# Changing a minibinder against Metamycoplasma hominis LD-carboxypeptidase

Target, LD-carboxypeptidase from Metamycoplasma hominis (possibly a single domain): MIKPIKLSKENGIAIVSLSAGTIGEEFASHQLDLAIKRLNFDFQLNVMIAKNALKGIKVLKENPMLKVEDLNEVFSNVNVRAIICAIGGFDTYKTIPLLLEDENFKNLVLNNPKIFIGYSDSTVNHLMFYRLGLKTFYGHNILCDIAELDKEMLPYTKNSFKWLFDNKTKFEIKPSAYWYEEEMIFQKKHWIYQERNIETLQNMNF

Starting minibinder: MTIEEIEQKAFRLANTAMDLFEAGEMSSDEFIERLGYASELFSLVFQYEDGEISDEEAREAAEEYMREKGLFGLN

Folding the sequences together gives this model.
Amino acid sequence: MIKPIKLSKENGIAIVSLSAGTIGEEFASHQLDLAIKRLNFDFQLNVMIAKNALKGIKVLKENPMLKVEDLNEVFSNVNVRAIICAIGGFDTYKTIPLLLEDENFKNLVLNNPKIFIGYSDSTVNHLMFYRLGLKTFYGHNILCDIAELDKEMLPYTKNSFKWLFDNKTKFEIKPSAYWYEEEMIFQKKHWIYQERNIETLQNMNF
Amino acid sequence: MTIEEIEQKAFRLANTAMDLFEAGEMSSDEFIERLGYASELFSLVFQYEDGEISDEEAREAAEEYMREKGLFGLN
Repeated sequence: MIKPIKLSKENGIAIVSLSAGTIGEEFASHQLDLAIKRLNFDFQLNVMIAKNALKGIKVLKENPMLKVEDLNEVFSNVNVRAIICAIGGFDTYKTIPLLLEDENFKNLVLNNPKIFIGYSDSTVNHLMFYRLGLKTFYGHNILCDIAELDKEMLPYTKNSFKWLFDNKTKFEIKPSAYWYEEEMIFQKKHWIYQERNIETLQNMNF
Repeated sequence: MTIEEIEQKAFRLANTAMDLFEAGEMSSDEFIERLGYASELFSLVFQYEDGEISDEEAREAAEEYMREKGLFGLN
């Protein structure tokens, strides 16, 4: 399994819409602005927005190739160190065969490994990347976590996100303690991290 | 079925479909259909975990979906 380079100050983070195109809707523009400010201010990251990420719910639902184009774009961009999903939804599975048949995409991932972050519907992307040989991070998205409407980011969210800057890969050694470890995670679990299990793992000390 | 068993089923459906597709033993259309089954089950589990529906609601919807699509015997 290939580990991506850890995040550092002034690195690029790219926002992608691989599931619902909600972040591209006018009613979400305030949350997009908030996310950009928080990623800049709290983590000193340069925010990039994938070419098609803001095309909205209908366009992205009807055109899964736009999501494939965005993944190819962000993996080929030398200034992008991390890729974060805008939100979940239901439509991510429609891109998987297109990505698995794209030899250029597979070569980009193997030759240009990057941090990939998402949860919920992004689970299918995490499984795909695992099969390609890339370690990924099951965690935050933009609309639900980074841009949650509050005065500041929740301390839990902020502290969890800071682990991407940590050389000690705590995300990688906190596998799901859930039941599906016994079947799927025996095959792949050392590569998928689920934040909801952190307290369980922390209580299993020695 | 428990929520955990439903999520395990979704992972098995997706992994098996990816194995068969990469081996050339499944068409692209069939592969998309199988991933759609897995995604529906994942969606119900995540709705429960997010507090949008109850444990009972998620389990009943998942079991009805699996019955409708014939997924109980499918890996």

Every structure and binding outcome described here was predicted by computation, not measured.

## Variant 1: I3V and D19Y

Both changes lay in the binder's first helix, where I3 had no steady target contact and D19 formed a salt bridge with target R131. Predicted affinity was lower than for the starting design, which remained the current lead. The variant could not be placed confidently on the target. Tyrosine lacks the charge that paired with R131, a plausible cause, although I3V may have contributed.

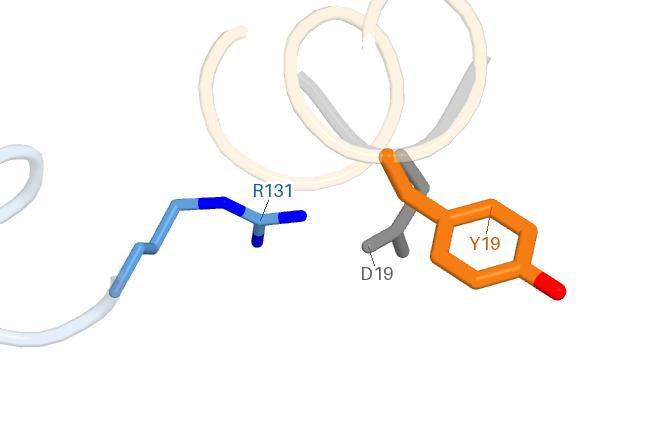
D19Y near target R131, overlaid on the earlier pose, with the old side chain gray, the new one orange and target residues blue. Throughout, dashed lines are the polar contacts of just the one model drawn; the text goes by what most predictions agree on, which may be fewer bonds.

## Variant 2: F42L

F42, in the binder's second helix, rested against target T123. Replacing it with leucine was predicted to weaken binding greatly, and no reliable binding arrangement emerged. Leucine is also hydrophobic, so the result suggested that this site needs the size or flat face of the aromatic ring.

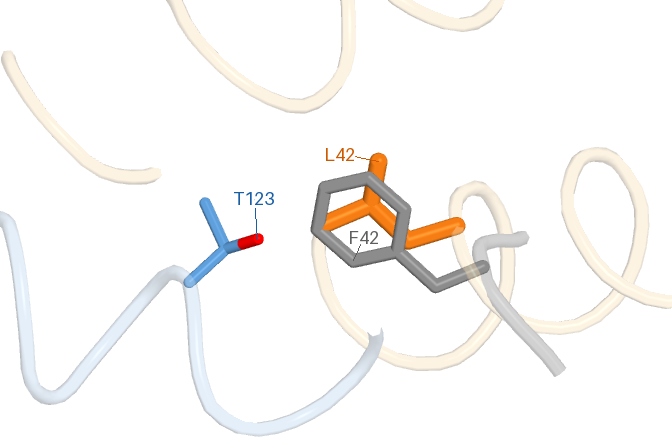
F42L beside target T123.

## Variant 3: E4F and E22Q

In the binder's first helix, E4 made no consistent contact and E22 formed a salt bridge with target R131. The pair was predicted to be neutral and was not kept. F4 also found no steady partner. In a shifted pose, Q22 lay against R131 and hydrogen-bonded to it, while binder N15 gained a backbone hydrogen bond to that arginine. Uncharged polar contacts apparently could stand in for this salt bridge.

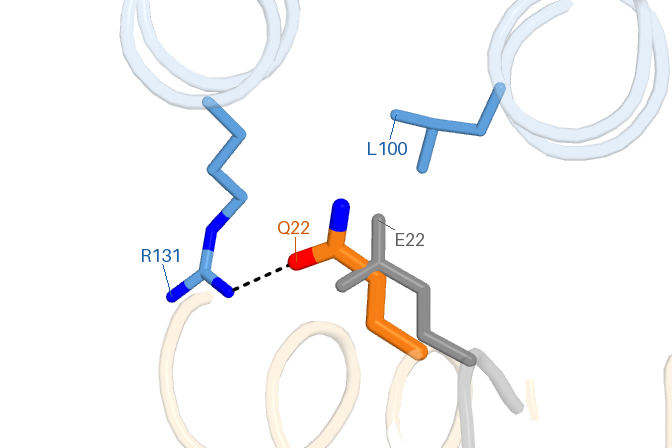
E22Q with target L100 and R131.

## Variant 4: E22Y and L35W

This variant replaced binder E22, a partner of target R131, and L35, which sat in the second helix against target Y93 and I96. The changes were predicted to be strongly deleterious, and the model gave no trustworthy pose. Tryptophan may have been too bulky for the space leucine filled, but its effect could not be separated from that of E22Y.

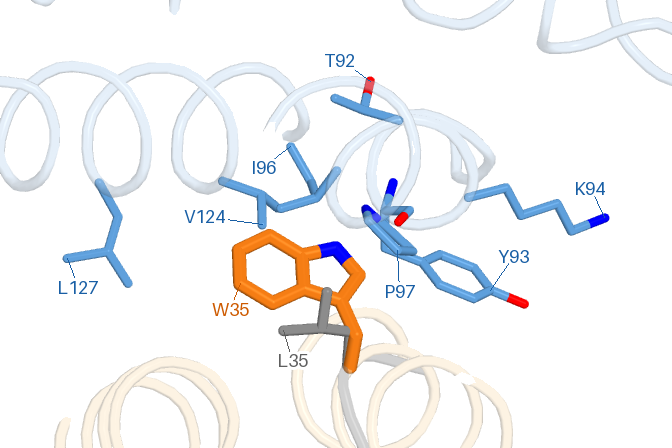
L35W overlaid on the earlier pose, near target Y93, I96 and P97.

## Variant 5: M18E and E40K

Binder M18, in the first helix, touched target L127 and R131, while E40, in the second, lay against F90 in a target loop. Predicted affinity was much lower, and the binder's placement was uncertain. A charge beside nonpolar L127 would be costly to shield from water, and reversing the charge at position 40 could have added to the loss.

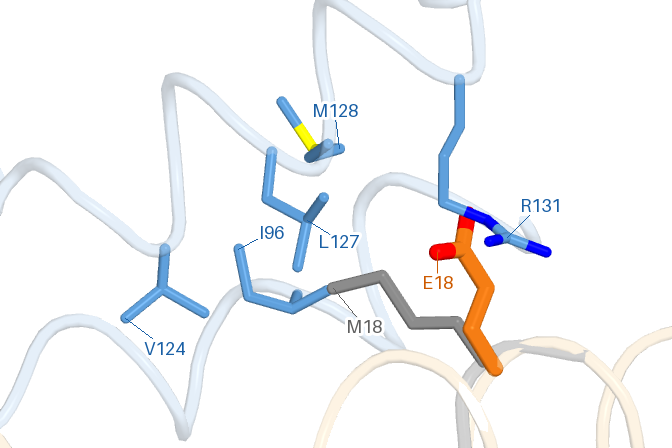
M18E overlaid on the earlier pose, near target L127, M128 and R131.

## Variant 6: E7R and M18I

E7, in the binder's first helix, had no steady partner, whereas M18 contacted target L127 and R131. These changes were predicted to be harmful, with no dependable pose to inspect. Isoleucine branches close to the backbone and may have fitted less well than flexible methionine. The charge reversal at position 7 was another possible cause.

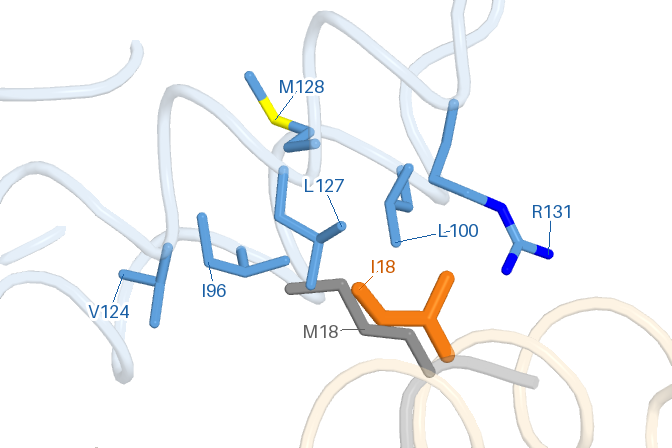
M18I with target I96, L127, M128 and R131.

## Variant 7: D19L and E40R

Two acidic binder residues were replaced: D19, paired with target R131, and E40, next to target F90. Binding was predicted to weaken sharply, and the complex could not be modelled with confidence. Leucine cannot form the salt bridge, and arginine again put a positive charge at position 40. Either could have been responsible.

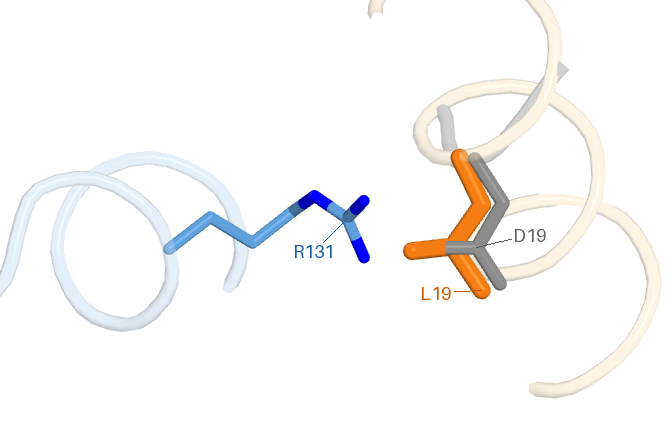
D19L near target R131, overlaid on the earlier pose.

## Variant 8: E7D and G36A

Binder E7 lacked a steady contact, and G36, in the second helix, only grazed target Y93. Predicted affinity was about the same, so the starting design stayed the current lead.

As the pose shifted, D7 met target I185 and formed a salt bridge with K188, A36 settled against Y93, and binder E22 reached target L100. However, binder F11 lost target T123, and binder S39 lost Y93. The gains and losses may have cancelled.

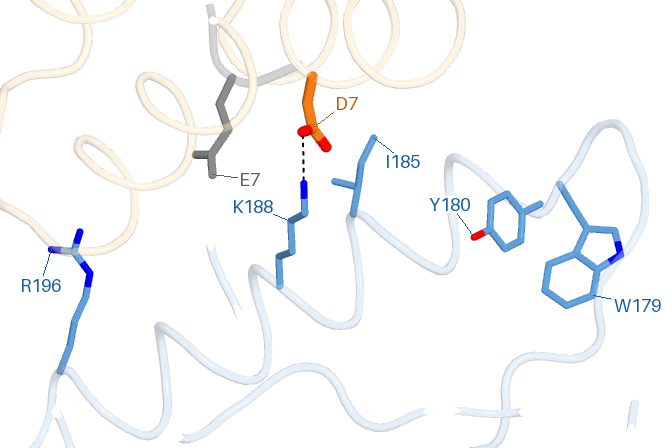
E7D with target I185, K188 and R196.

## Variant 9: I32L

I32, in the binder's second helix, lay against Y93 and P97 on a target helix. Changing it to leucine was predicted to strengthen binding greatly, and this variant became the current lead.

L32 kept both partners and added target K94, and a shift in pose brought binder L35 against P97. Leucine is the same size as isoleucine but branches farther from the backbone. That shape, along with its greater preference for helices, probably let the two surfaces fit more closely.

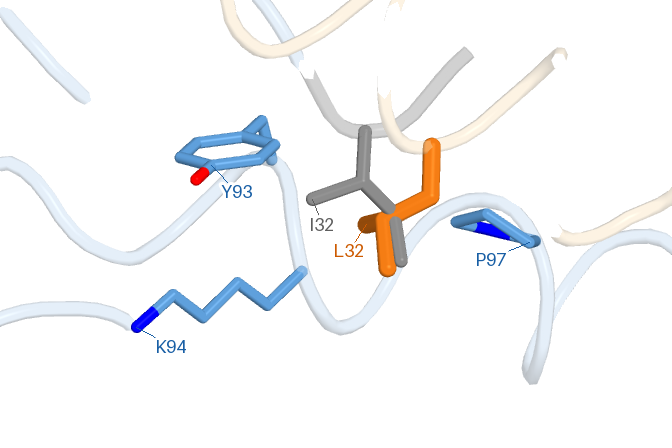
I32L with target Y93, K94 and P97.

## Variant 10: M18L and E40M

In the current lead, binder M18 contacted target L127 and R131, and E40 contacted target F90. This pair was predicted to be highly deleterious. The pose shifted: L18 touched only R131, M40 had no steady partner, and binder L35 lost target P97. Every variant replacing E40 had now fared poorly, which suggested a role for glutamate, though each also carried a second change.

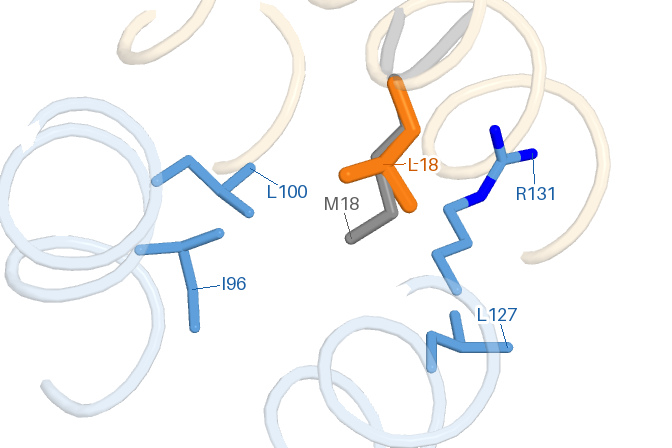
M18L near target L127 and R131, with the old binder overlaid on the new pose.

## Variant 11: L35V and S43L

Both positions lay in the binder's second helix, L35 against target Y93, I96 and P97, and S43 against target F90. Predicted affinity was far lower, and no convincing pose was found. Valine may have been too short to fill leucine's place, or leucine too large for serine's.

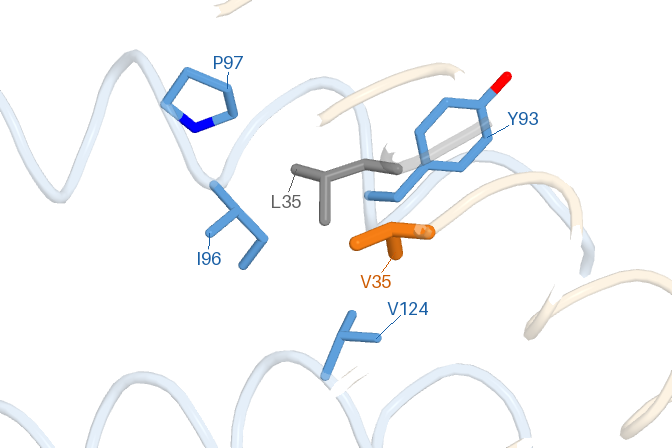
L35V with target Y93, I96, P97 and V124.

## Variant 12: D19W and F31W

Binder D19 formed its salt bridge with target R131, and F31, in the second helix, covered target I96, P97 and L100. Tryptophan at both positions was predicted to be very harmful.

The binder adopted a different pose. W19 had no steady contact, while W31 kept I96 and L100, left P97 and reached target L127 and R131. Its broader reach apparently did not make up for the lost salt bridge and altered seating.

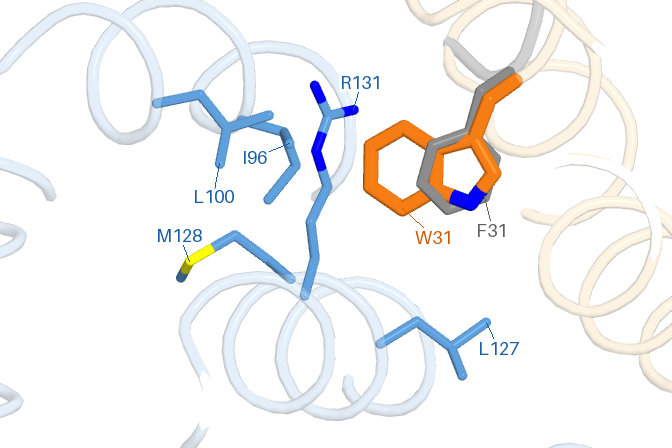
F31W near target I96, L100, L127 and R131, with the old binder overlaid on the new pose.

## Variant 13: N15G and G36E

N15, in the binder's first helix, touched target L127 and hydrogen-bonded to target R131 and N205. Binder G36 merely brushed target Y93. The changes were predicted to be beneficial, and both passed into the current lead.

G15 only skimmed L127 and R131, while E36 lay against Y93. In the shifted pose, binder E22 traded its salt bridge with R131 for one with target K106 and also touched target L100. Removing the asparagine may have let the binder reseat, or glutamate may have helped by covering Y93. Contact with Y93 was not a full explanation, since alanine had also made it, in a pair predicted to be neutral.

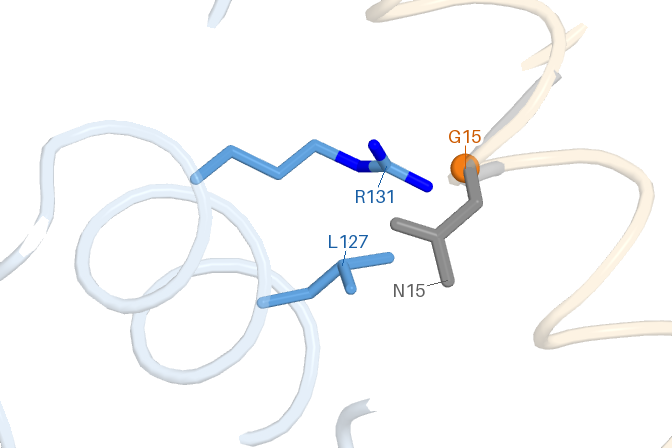
N15G near target L127 and R131, with the old binder overlaid on the new pose.

## Variant 14: M18L and F31L

Binder M18 now contacted target L127, M128 and R131, and F31 still covered target I96, P97 and L100. With leucine at both positions, predicted affinity was higher, and this variant became the current lead.

L18 retained L127 and R131, and L31 only P97. The pose shifted, bringing binder F11 to target I185, while binder E22 lost L100 and K106 and binder L35 lost P97. These mostly reduced contacts did not explain the gain. M18L had also appeared in variant 10, so that loss probably reflected E40M or the different surrounding sequence.

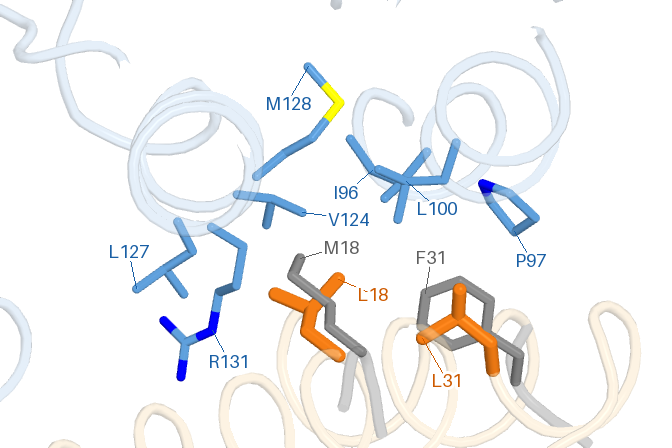
M18L and F31L with target I96, P97, L100, L127 and R131.

## Variant 15: L35P

Binder L35 rested on target Y93 and I96. Proline here was predicted to weaken binding severely. P35 made no steady contact, and the shifted binder lost the contacts of F11 with target L127 and S39 with target F90, along with the hydrogen bond from S28 to target E101. Proline lacks a backbone amide hydrogen, so it probably distorted the helix as well as removing leucine's nonpolar surface.

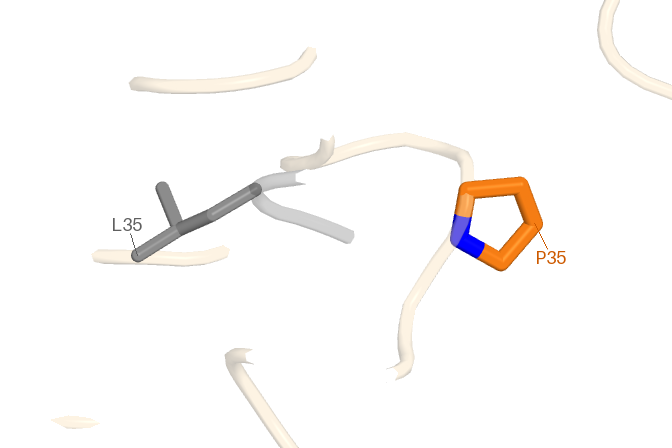
Close-up of L35P, with the old binder overlaid on the new pose and no target residue near enough to draw.

## Variant 16: L18F

Binder L18 touched target L127 and R131. Phenylalanine was predicted to be neutral and was not carried forward.

F18 kept those partners and added target I96, L100 and M128. With the pose shifted, binder F11 reached target L201 and binder F42 reached L127, but F11 lost target I185 and binder E7 lost a salt bridge with target K188. The site seemed to have room for a ring, at the price of contacts elsewhere.

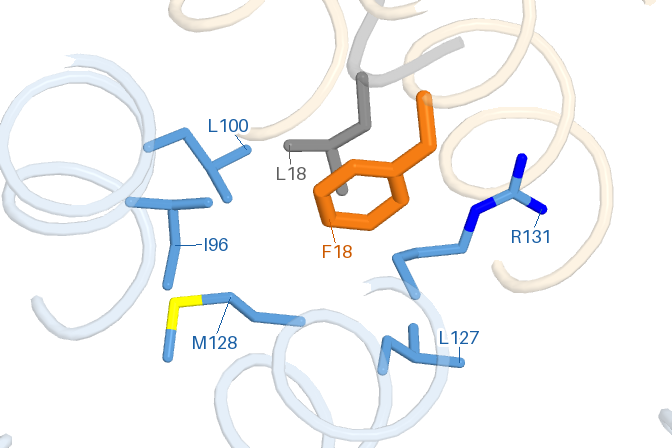
L18F with target I96, L100, L127, M128 and R131.

## Variant 17: F46L

F46, in the binder's second helix, lay against S120 in a target loop. Leucine was predicted to be deleterious. L46 still touched S120, and binder E49 gained a salt bridge with target K188, but binder S39 lost target Y93. The smaller side chain probably covered the surface less well than the ring.

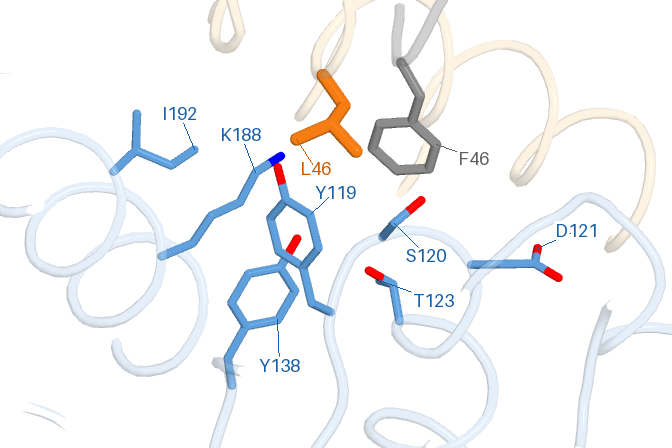
F46L with target S120, D121, T123 and Y138.

## The final design

Variant 14 was the best overall, carrying I32L, N15G, G36E, M18L and F31L. Its predicted affinity was much higher than that of the starting design, and its interface was modelled with confidence.

Final sequence: MTIEEIEQKAFRLAGTALDLFEAGEMSSDELLERLEYASELFSLVFQYEDGEISDEEAREAAEEYMREKGLFGLN

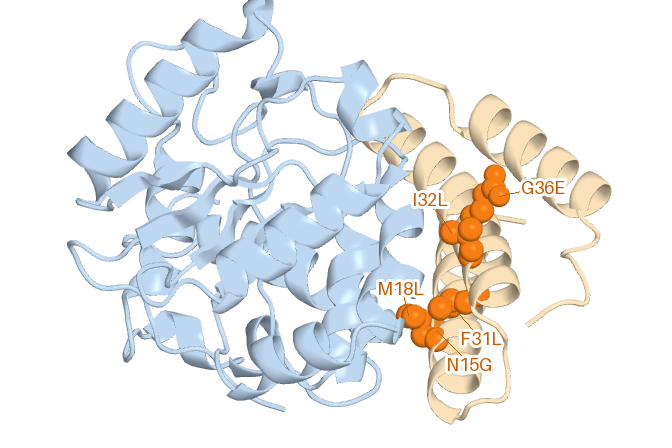
The final complex, with the target pale blue, the binder pale orange and side chains that differ from the start as orange spheres.

## What the predictions favor

The predictions favor well-fitted nonpolar side chains along the target helix bearing Y93, K94, I96 and P97. Leucine at binder position 32 gave the clearest gain, and leucine at 35 is worth keeping. Leucine at 31, glycine at 15 and glutamate at 36 were each supported only as part of a pair.

Against target T123, L127 and S120, the predictions favor phenylalanine at binder positions 42 and 46 and a nonpolar residue such as leucine or phenylalanine at 18. Binder F11 also contacted this region, and F21 touched target L100, but neither was varied.

Among polar positions, the models support keeping binder D19 opposite target R131, and E40 and S43 beside target F90, although this evidence came from paired changes. In the final model, binder E7 formed salt bridges with target K188 and K189, and S28 hydrogen-bonded to target E101. The salt bridge from binder E22 appeared dispensable.

The predictions argue most directly against proline at binder position 35 and against shrinking F42 or F46 to leucine. More tentatively, they disfavor tryptophan at 31 or 35, valine at 35, glutamate or isoleucine at 18, and positive charge at 7 or 40.